# Antibody variants against a CPXCG motif-containing protein

The target is a CPXCG motif-containing cysteine-rich protein from Alteromonadaceae, possibly a single domain of it: MNATLEQEYLCPHCSHINAIELDTHREMYREKYTTCDKCGSHLEVVPADGIGEKINLIVSLASSDIALR

The starting binder is an antibody Fv: VH: QVQLQQWGAGLLKPSETLSLTCAVYGGSSTRYSESWIRQPPGKGLEWIGEIFDNGNINYNPSLKSRVTMSVDTSKNQFSLKVSSVTAADTAVYFCARELFGPEYSDVWGKGTTVTVSS VL: QSVLTQPPSASGTPGQRVSISCSGSSSNIGRNSVWWYQQLPGTAPKLLIFQNNKRPSGVPDRFSGSKSGTSASLAISGLRSEDEADYYCAAWDKSLSGSVFGTGTKVTVL

A model of the two together, with the target as the first chain:
């Protein structure tokens, strides 16, 4: 099987279900930036350990003050 | 308690531009989107497009070349223009607002009947 | 053209359960949530179900939704005469970057 898995998350702005492919060996705890398919909001997604062996995605709106202004 | 009221010219000739306006009363402290939907006589619903409170706009690809949506935030209004109309654009046009909050909901206008003469 | 297919009609007697199917594809229902709308005669549509199976405040719990694969279903339990209406499913279509509605189902209460 592939080393990457598709993970679903809700847009914090419009609640649209989005998906992101993750390489759990290389990308855990590293921020990824993407946009919501529906509302176009800029998002920060951070994969983290969830309950048990599950992956938890911490999703937030990326601000206009995205780091490194 | 958001309410929508809509208006615009209801009788058009072919090639004219359809212009509709929707006013929002009651405001909202939650995130939202605003959309237009039409329904030809005796037929189903057709999504025209939506504009989000962050300014992002999505249009129905089959209509995109003729459609413009806009917002006047000072008047709390949003508008639809459809250029180069034909008889196929005859429909009831609805405006709607979708509220993305703890109590997810929608609000619809009562509809505007638009007839394009042949 | 609609890309979501619904039966044109469904009927039941008061108290019965009526189900309405909504068939889509991998680019819409297969990837995205389904919304359901109720349209009473002569009125604007009203949101009945969002995100597959959730109800807005004020929608009775006898309305329920489900999704499996590229299809969705709306169920009306305890059918009442006021449920006589047209019902539409809707979903975001990723390939179109837009929302699509179902063909609509007229529910008749016998």
């Amino acid at each position: 099987m592939n080393a990457t898995l598709e993970q679903e998350y809700l847009c914090p702005h419009c609640s649209h279900i989005n998906a992101i492919e993750l390489d759990t060996h290389r990308e855990m705890y590293r921020e990824k930036y993407t946009t919501c398919d529906k509302c176009g909001s800029h998002l920060e997604v951070v994969p983290a350990d969830g309950i048990g062996e599950k992956i938890n995605l911490i999703v937030s709106l990326a601000s206009s003050d995205i780091a490194l202004r | 308690q958001v309410q929508l009221q809509q208006w615009g010219a209801g009788l058009l000739k072919p090639s004219e531009t359809l212009s509709l306006t929707c006013a929002v009363y009651g405001g909202s402290s939650t995130r939202y989107s605003e959309s237009w939907i039409r329904q030809p006589p005796g037929k189903g619903l057709e999504w025209i497009g939506e504009i989000f409170d962050n300014g992002n706009i999505n249009y129905n690809p089959s209509l995109k070349s003729r459609v413009t949506m806009s917002v006047d935030t000072s008047k709390n209004q949003f508008s639809l223009k459809v250029s180069s109309v034909t008889a196929a654009d005859t429909a009831v046009y609805f405006c709607a607002r979708e509220l993305f909050g703890p109590e997810y909901s929608d609000v619809w206008g009562k509809g505007t009947t638009v007839t394009v003469s042949s | 053209q609609s890309v979501l297919t619904q039966p044109p009609s469904a009927s039941g007697t008061p108290g019965q359960r009526v189900s309405i199917s909504c068939s889509g594809s991998s680019s819409n229902i297969g990837r995205n949530s389904v919304w359901w709308y109720q349209q009473l005669p002569g009125t604007a549509p009203k949101l009945l179900i969002f995100q597959n199976n959730k109800r807005p405040s004020g929608v009775p719990d006898r309305f329920s939704g489900s999704k499996s694969g590229t299809s969705a279903s709306l169920a009306i339990s305890g059918l009442r005469s006021e449920d006589e209406a047209d019902y539409y499913c809707a979903a975001w279509d990723k390939s179109l970057s837009g929302s699509v509605f179902g063909t609509g189902t007229k529910v008749t209460v016998l």

The prefixes H: and L: mark heavy- and light-chain residues, and target residues have no prefix. Numbering is sequential along each chain. All structures and outcomes here are computed predictions, not measurements.

The site centers on two target loops, Pro12 to Cys14 and Asp37 to Cys39, and their adjoining strands. CDR-H1 meets His13, CDR-H3 meets Cys14, and CDR-H2 lies along Lys38 and Cys39. The light chain reaches Ser15, His16, Asp37 and Lys38. Each round tests a mutation on the working design, the best variant so far.

## Round 1: H:D53S

Serine replaces H:Asp53, which hydrogen-bonds to His13 from CDR-H2. The variant ranks level with the start, which remains the working design. Serine also bonds to His13, so a small hydroxyl appears sufficient in this setting.

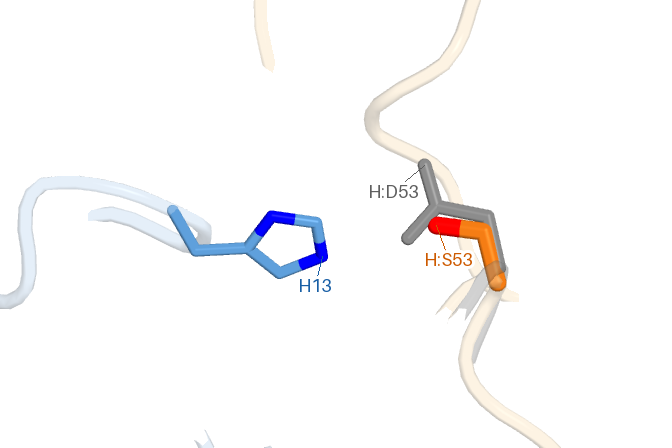
H:D53S beside His13, with the old side chain gray, the new one orange and the target blue. In every panel, a dashed line is a polar contact in that particular model; only those that persist from model to model count as bonds in the text.

## Round 2: H:N56H

H:Asn56 in CDR-H2 hydrogen-bonds to the backbone of Lys38 and Cys39 and rests against Cys39. With histidine here, the variant ranks far better and becomes the working design. H:His56 keeps the Lys38 bond, loses the Cys39 bond and lies across Cys39 and Gly40. Its flat ring probably suits the backbone that glycine leaves exposed.

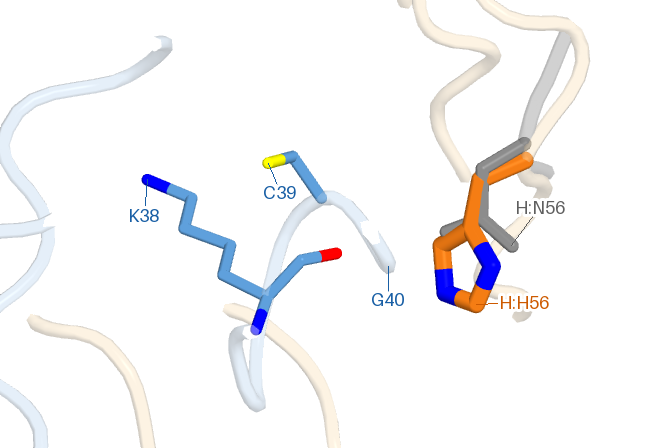
H:N56H with Lys38, Cys39 and Gly40.

## Round 3: H:D53S

With H:His56 in place, serine again replaces H:Asp53, the hydrogen-bond partner of His13. The variant scores below the working design, so aspartate stays. The bond persists, and the contacts do not explain the difference from round 1. A mutation's effect can depend on its background.

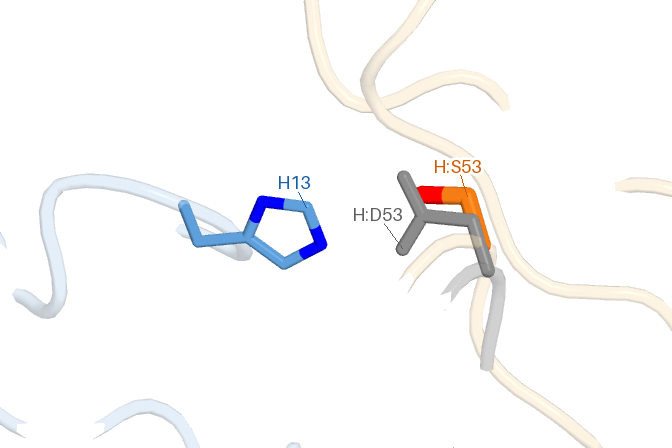
H:D53S next to His13.

## Round 4: H:R31D

In the working design, H:Arg31 of CDR-H1 leans on His13 and hydrogen-bonds to the backbone of Pro12 and His13. Reversing its charge with aspartate leaves the ranking essentially unchanged, and arginine is kept. Aspartate retains the packing without the bonds, which suggests that they add little.

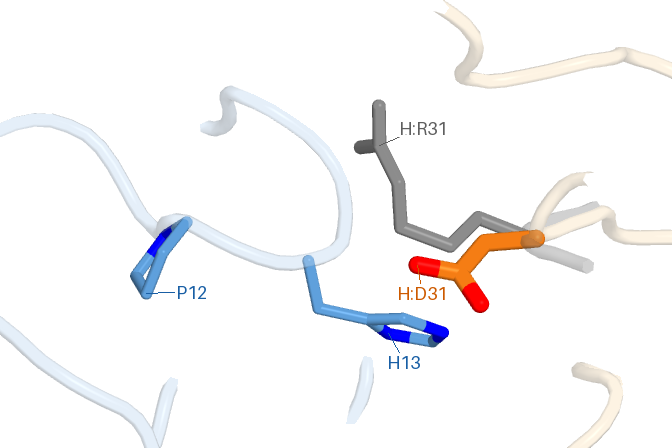
H:R31D with Pro12 and His13.

## Round 5: H:R31K

Lysine preserves the positive charge that H:Arg31 holds against Pro12 and His13. This variant scores about even and is set aside. Lysine also touches His13 without the backbone bonds, so charge seems unimportant here.

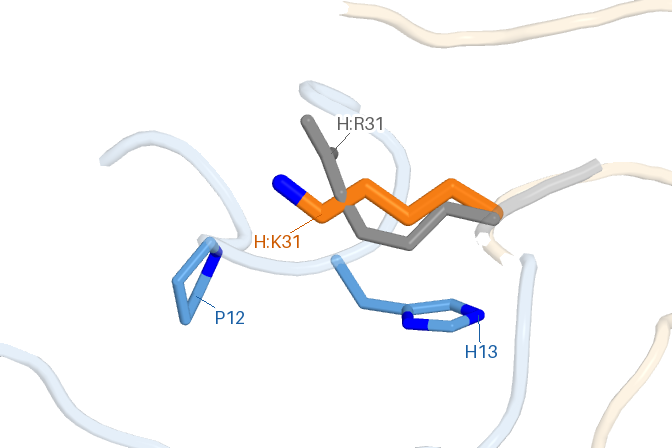
H:R31K near Pro12 and His13.

## Round 6: L:N32L

L:Asn32 in CDR-L1, which only grazes His16 and Ile17, becomes leucine. Predicted stability is about the same, and asparagine stays. Leucine settles against both residues, and L:Arg31 gains a salt bridge to Glu8. Added contacts evidently need not improve a design.

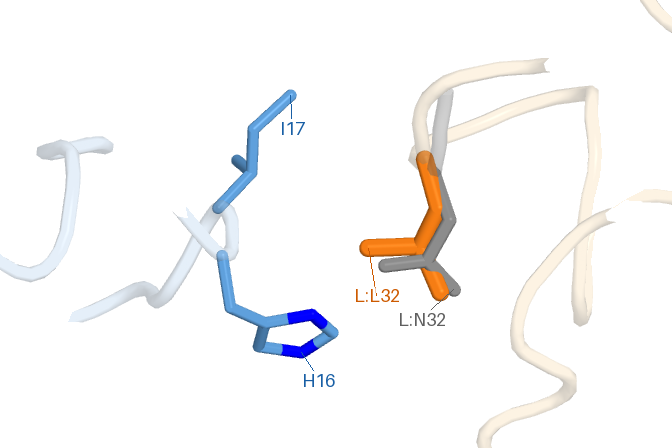
L:N32L with His16 and Ile17.

## Round 7: L:N32T

Threonine now replaces L:Asn32 at the fringe of His16 and Ile17. The variant ranks worse and is dropped. Threonine contacts His16, and the binder shifts on the target. Branching close to the backbone may fit this loop position poorly.

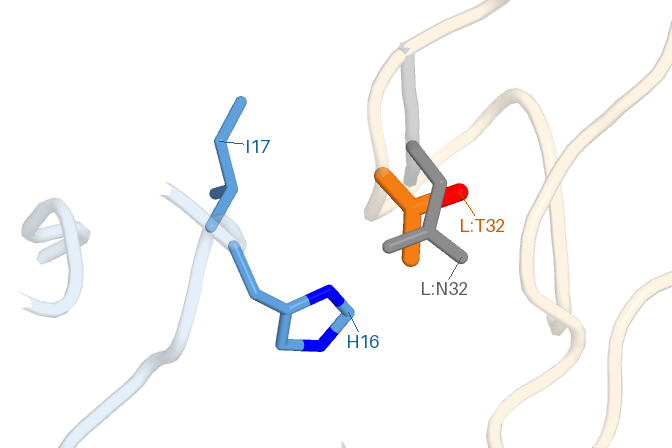
L:N32T beside His16 and Ile17.

## Round 8: H:H56D

Aspartate replaces H:His56, which covers Cys39 and Gly40 and bonds to the Lys38 backbone. The result scores far below the working design, and histidine is retained. The binder cannot be placed reliably, so its new contacts are unknown. A short, charged side chain would plausibly lose the ring's packing and sit poorly near backbone carbonyls.

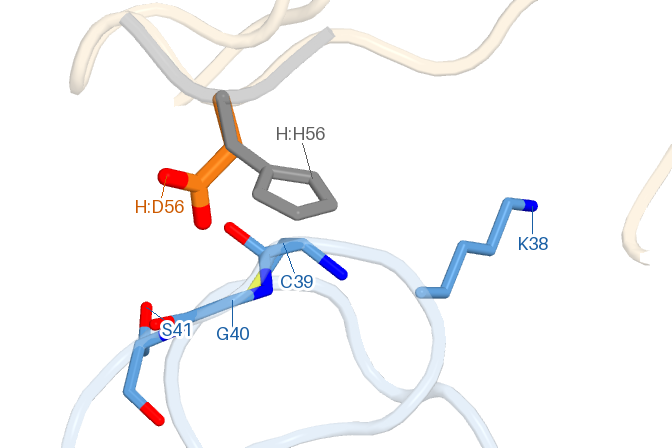
H:H56D laid onto the earlier design's pose, with Lys38, Cys39, Gly40 and Ser41.

## Round 9: H:F52Q

H:Phe52 in CDR-H2 presses against Lys38 and Cys39. Changing it to glutamine is predicted to destabilize the complex greatly, so phenylalanine stays. No dependable binding arrangement emerges. The ring probably gives the cysteine and the lysine's hydrocarbon stem a nonpolar surface that a flexible amide cannot supply.

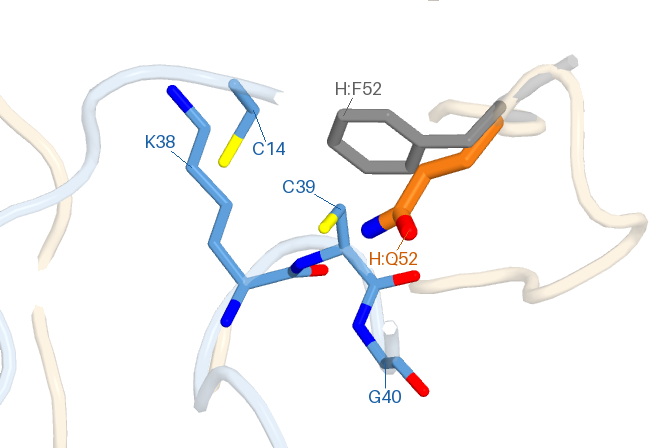
H:F52Q laid onto the earlier design's pose, with Cys14, Lys38, Cys39 and Gly40.

## Round 10: H:F100R

H:Phe100 in CDR-H3, which sits against Cys14, becomes arginine. The variant ranks far worse and is discarded. Arginine hydrogen-bonds to the backbone and side chain of His13, while H:Tyr32 takes up contact with Cys14 and H:Arg31 loses its hold on Pro12 and His13. The likely cost is putting a charge where nonpolar packing is preferred.

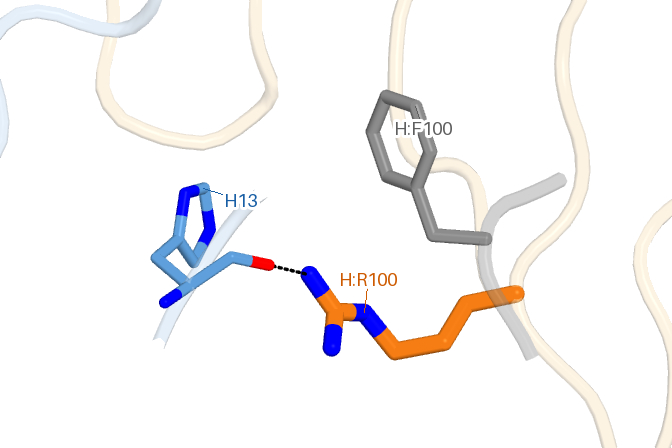
H:F100R beside His13, with the old binder laid onto the new pose.

## Round 11: H:E50D

H:Glu50 in CDR-H2 makes marginal contact with Lys38. Shortening it to aspartate gives a comparable ranking, and glutamate remains. Aspartate is also only just in reach of Lys38, so neither acid seems to engage it closely.

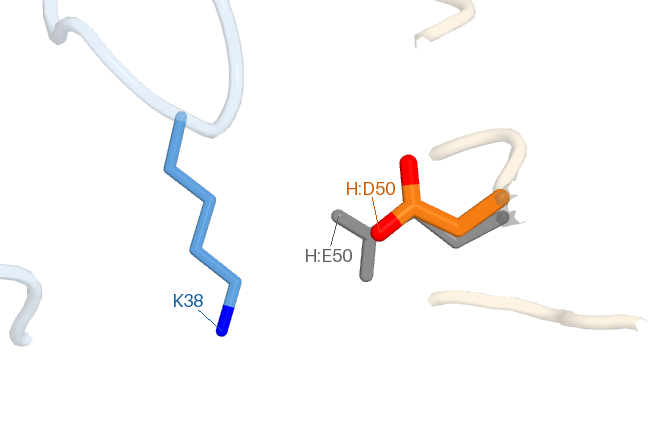
H:E50D near Lys38.

## Round 12: H:R31N

Neutral asparagine replaces H:Arg31, the partner of Pro12 and His13. The variant scores on a par with the working design and is not adopted. Asparagine merely brushes His13, suggesting that even the packing here is dispensable.

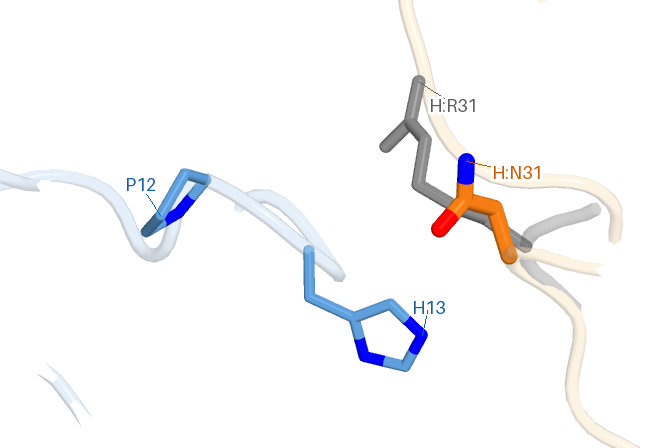
H:R31N with Pro12 and His13.

## Round 13: H:T30N

H:Thr30 in CDR-H1, in faint contact with His13, becomes asparagine. The ranking holds steady, and threonine stays. The contact remains faint, as expected of a position on the rim of the interface.

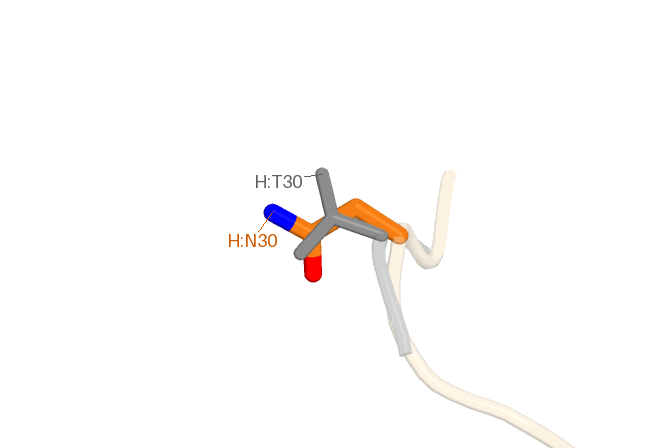
H:T30N, with no target residue close enough to draw.

## Round 14: L:S33F

Phenylalanine replaces L:Ser33, which skims Ile17 from CDR-L1. The mutation is predicted to stabilize the complex and joins the working design. The ring lies against Leu10 and Ile17, probably covering a hydrophobic strand surface that serine is too small and polar to use.

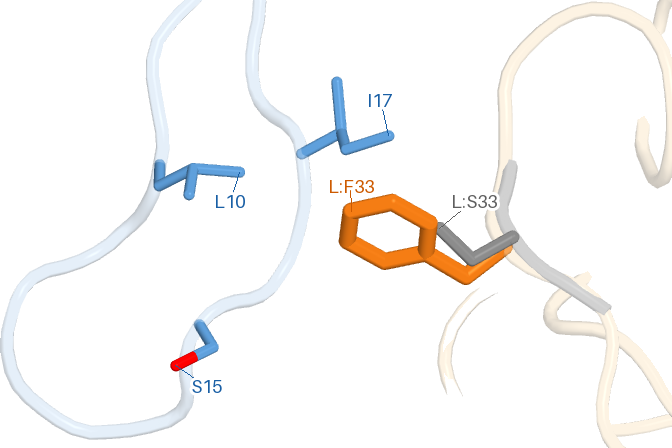
L:S33F with Leu10, Ser15 and Ile17.

## Round 15: H:F100M

Methionine takes the place of H:Phe100 against Cys14. The two designs rank about equally, and phenylalanine is kept. Methionine preserves the Cys14 contact. Together with round 10, this suggests that nonpolar bulk matters more than aromaticity.

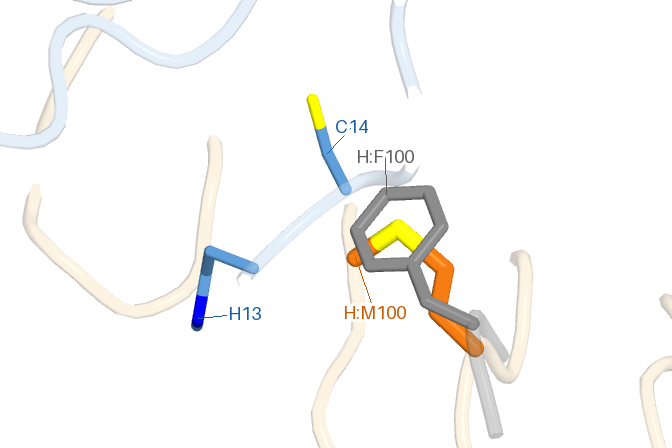
H:F100M beside His13 and Cys14.

## Round 16: L:R31N

L:Arg31 in CDR-L1 forms a salt bridge with Glu6 in the working design. With asparagine instead, the variant ranks worse, so arginine stays. Asparagine scarcely reaches Glu8 and Ile17. Elsewhere, H:Asn54 gains contact with His13, and H:Arg31 loses its bonds to the target backbone. Losing a long, positive side chain near the glutamates is the likeliest cause.

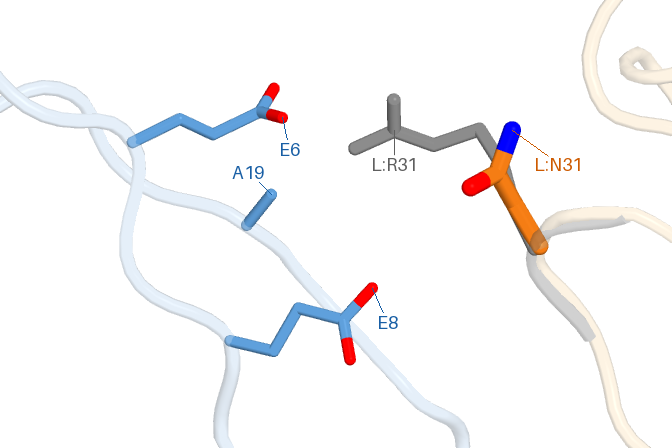
L:R31N with Glu6, Glu8 and Ala19.

## Round 17: L:N32L

Leucine again replaces L:Asn32 at the edge of His16 and Ile17, now with L:Phe33 alongside. The variant scores level with the working design and is not carried forward. As in round 6, leucine meets both residues and L:Arg31 pairs with Glu8, without apparent benefit.

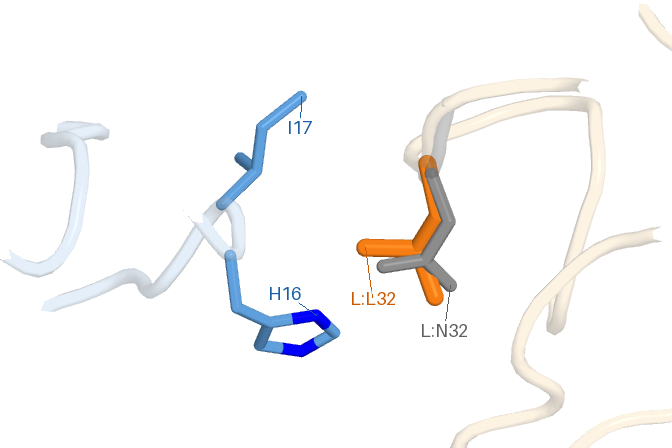
L:N32L near His16 and Ile17.

## Round 18: L:N32W

Tryptophan puts a much larger side chain where L:Asn32 lightly meets His16 and Ile17. Predicted stability hardly changes, and asparagine remains. Tryptophan rests on His16 and hydrogen-bonds to it and to the Ile17 backbone, while L:Arg31 gains the Glu8 salt bridge. The contacts do not explain the lack of improvement.

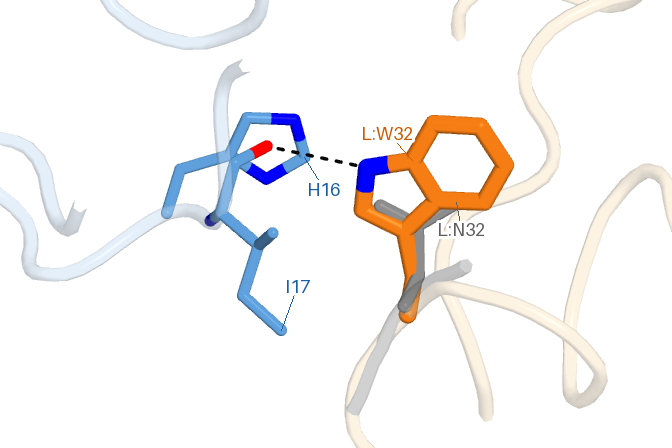
L:N32W with His16 and Ile17.

## What the predictions favor

The best design overall carries H:N56H and L:S33F: VH: QVQLQQWGAGLLKPSETLSLTCAVYGGSSTRYSESWIRQPPGKGLEWIGEIFDNGHINYNPSLKSRVTMSVDTSKNQFSLKVSSVTAADTAVYFCARELFGPEYSDVWGKGTTVTVSS VL: QSVLTQPPSASGTPGQRVSISCSGSSSNIGRNFVWWYQQLPGTAPKLLIFQNNKRPSGVPDRFSGSKSGTSASLAISGLRSEDEADYYCAAWDKSLSGSVFGTGTKVTVL

It ranks far better than the start, and its interface is predicted with moderate confidence.

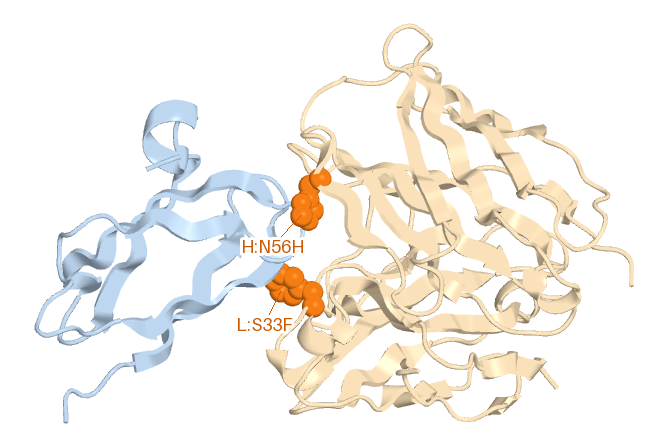
The final complex, with the target pale blue, the binder pale orange and side chains that differ from the start as orange spheres.

The predictions favor rings against the stretch from Lys38 to Gly40, supplied by H:Phe52 and H:His56. Cys14 prefers a large nonpolar partner at H:100, either phenylalanine or methionine. On the strands, they favor a hydrophobic ring at L:33 over Leu10 and Ile17, and arginine at L:31 near Glu6. With H:His56 present, aspartate is preferred to serine at H:53, facing His13.

The modelled interface also includes hydrogen bonds from H:Asn54 and H:Asn58, packing by L:Trp92, and a salt bridge from L:Lys94 to Asp37, although no round tests these positions. The substitutions tried at H:30, H:31 and H:50 make little difference, and L:32 accepts leucine or tryptophan without gain.

The predictions argue most strongly against glutamine at H:52, aspartate at H:56 and arginine at H:100, each of which trades a packed ring for a polar or charged chain. They also disfavor threonine at L:32 and asparagine at L:31. This target appears to reward well-placed packing more than additional hydrogen bonds.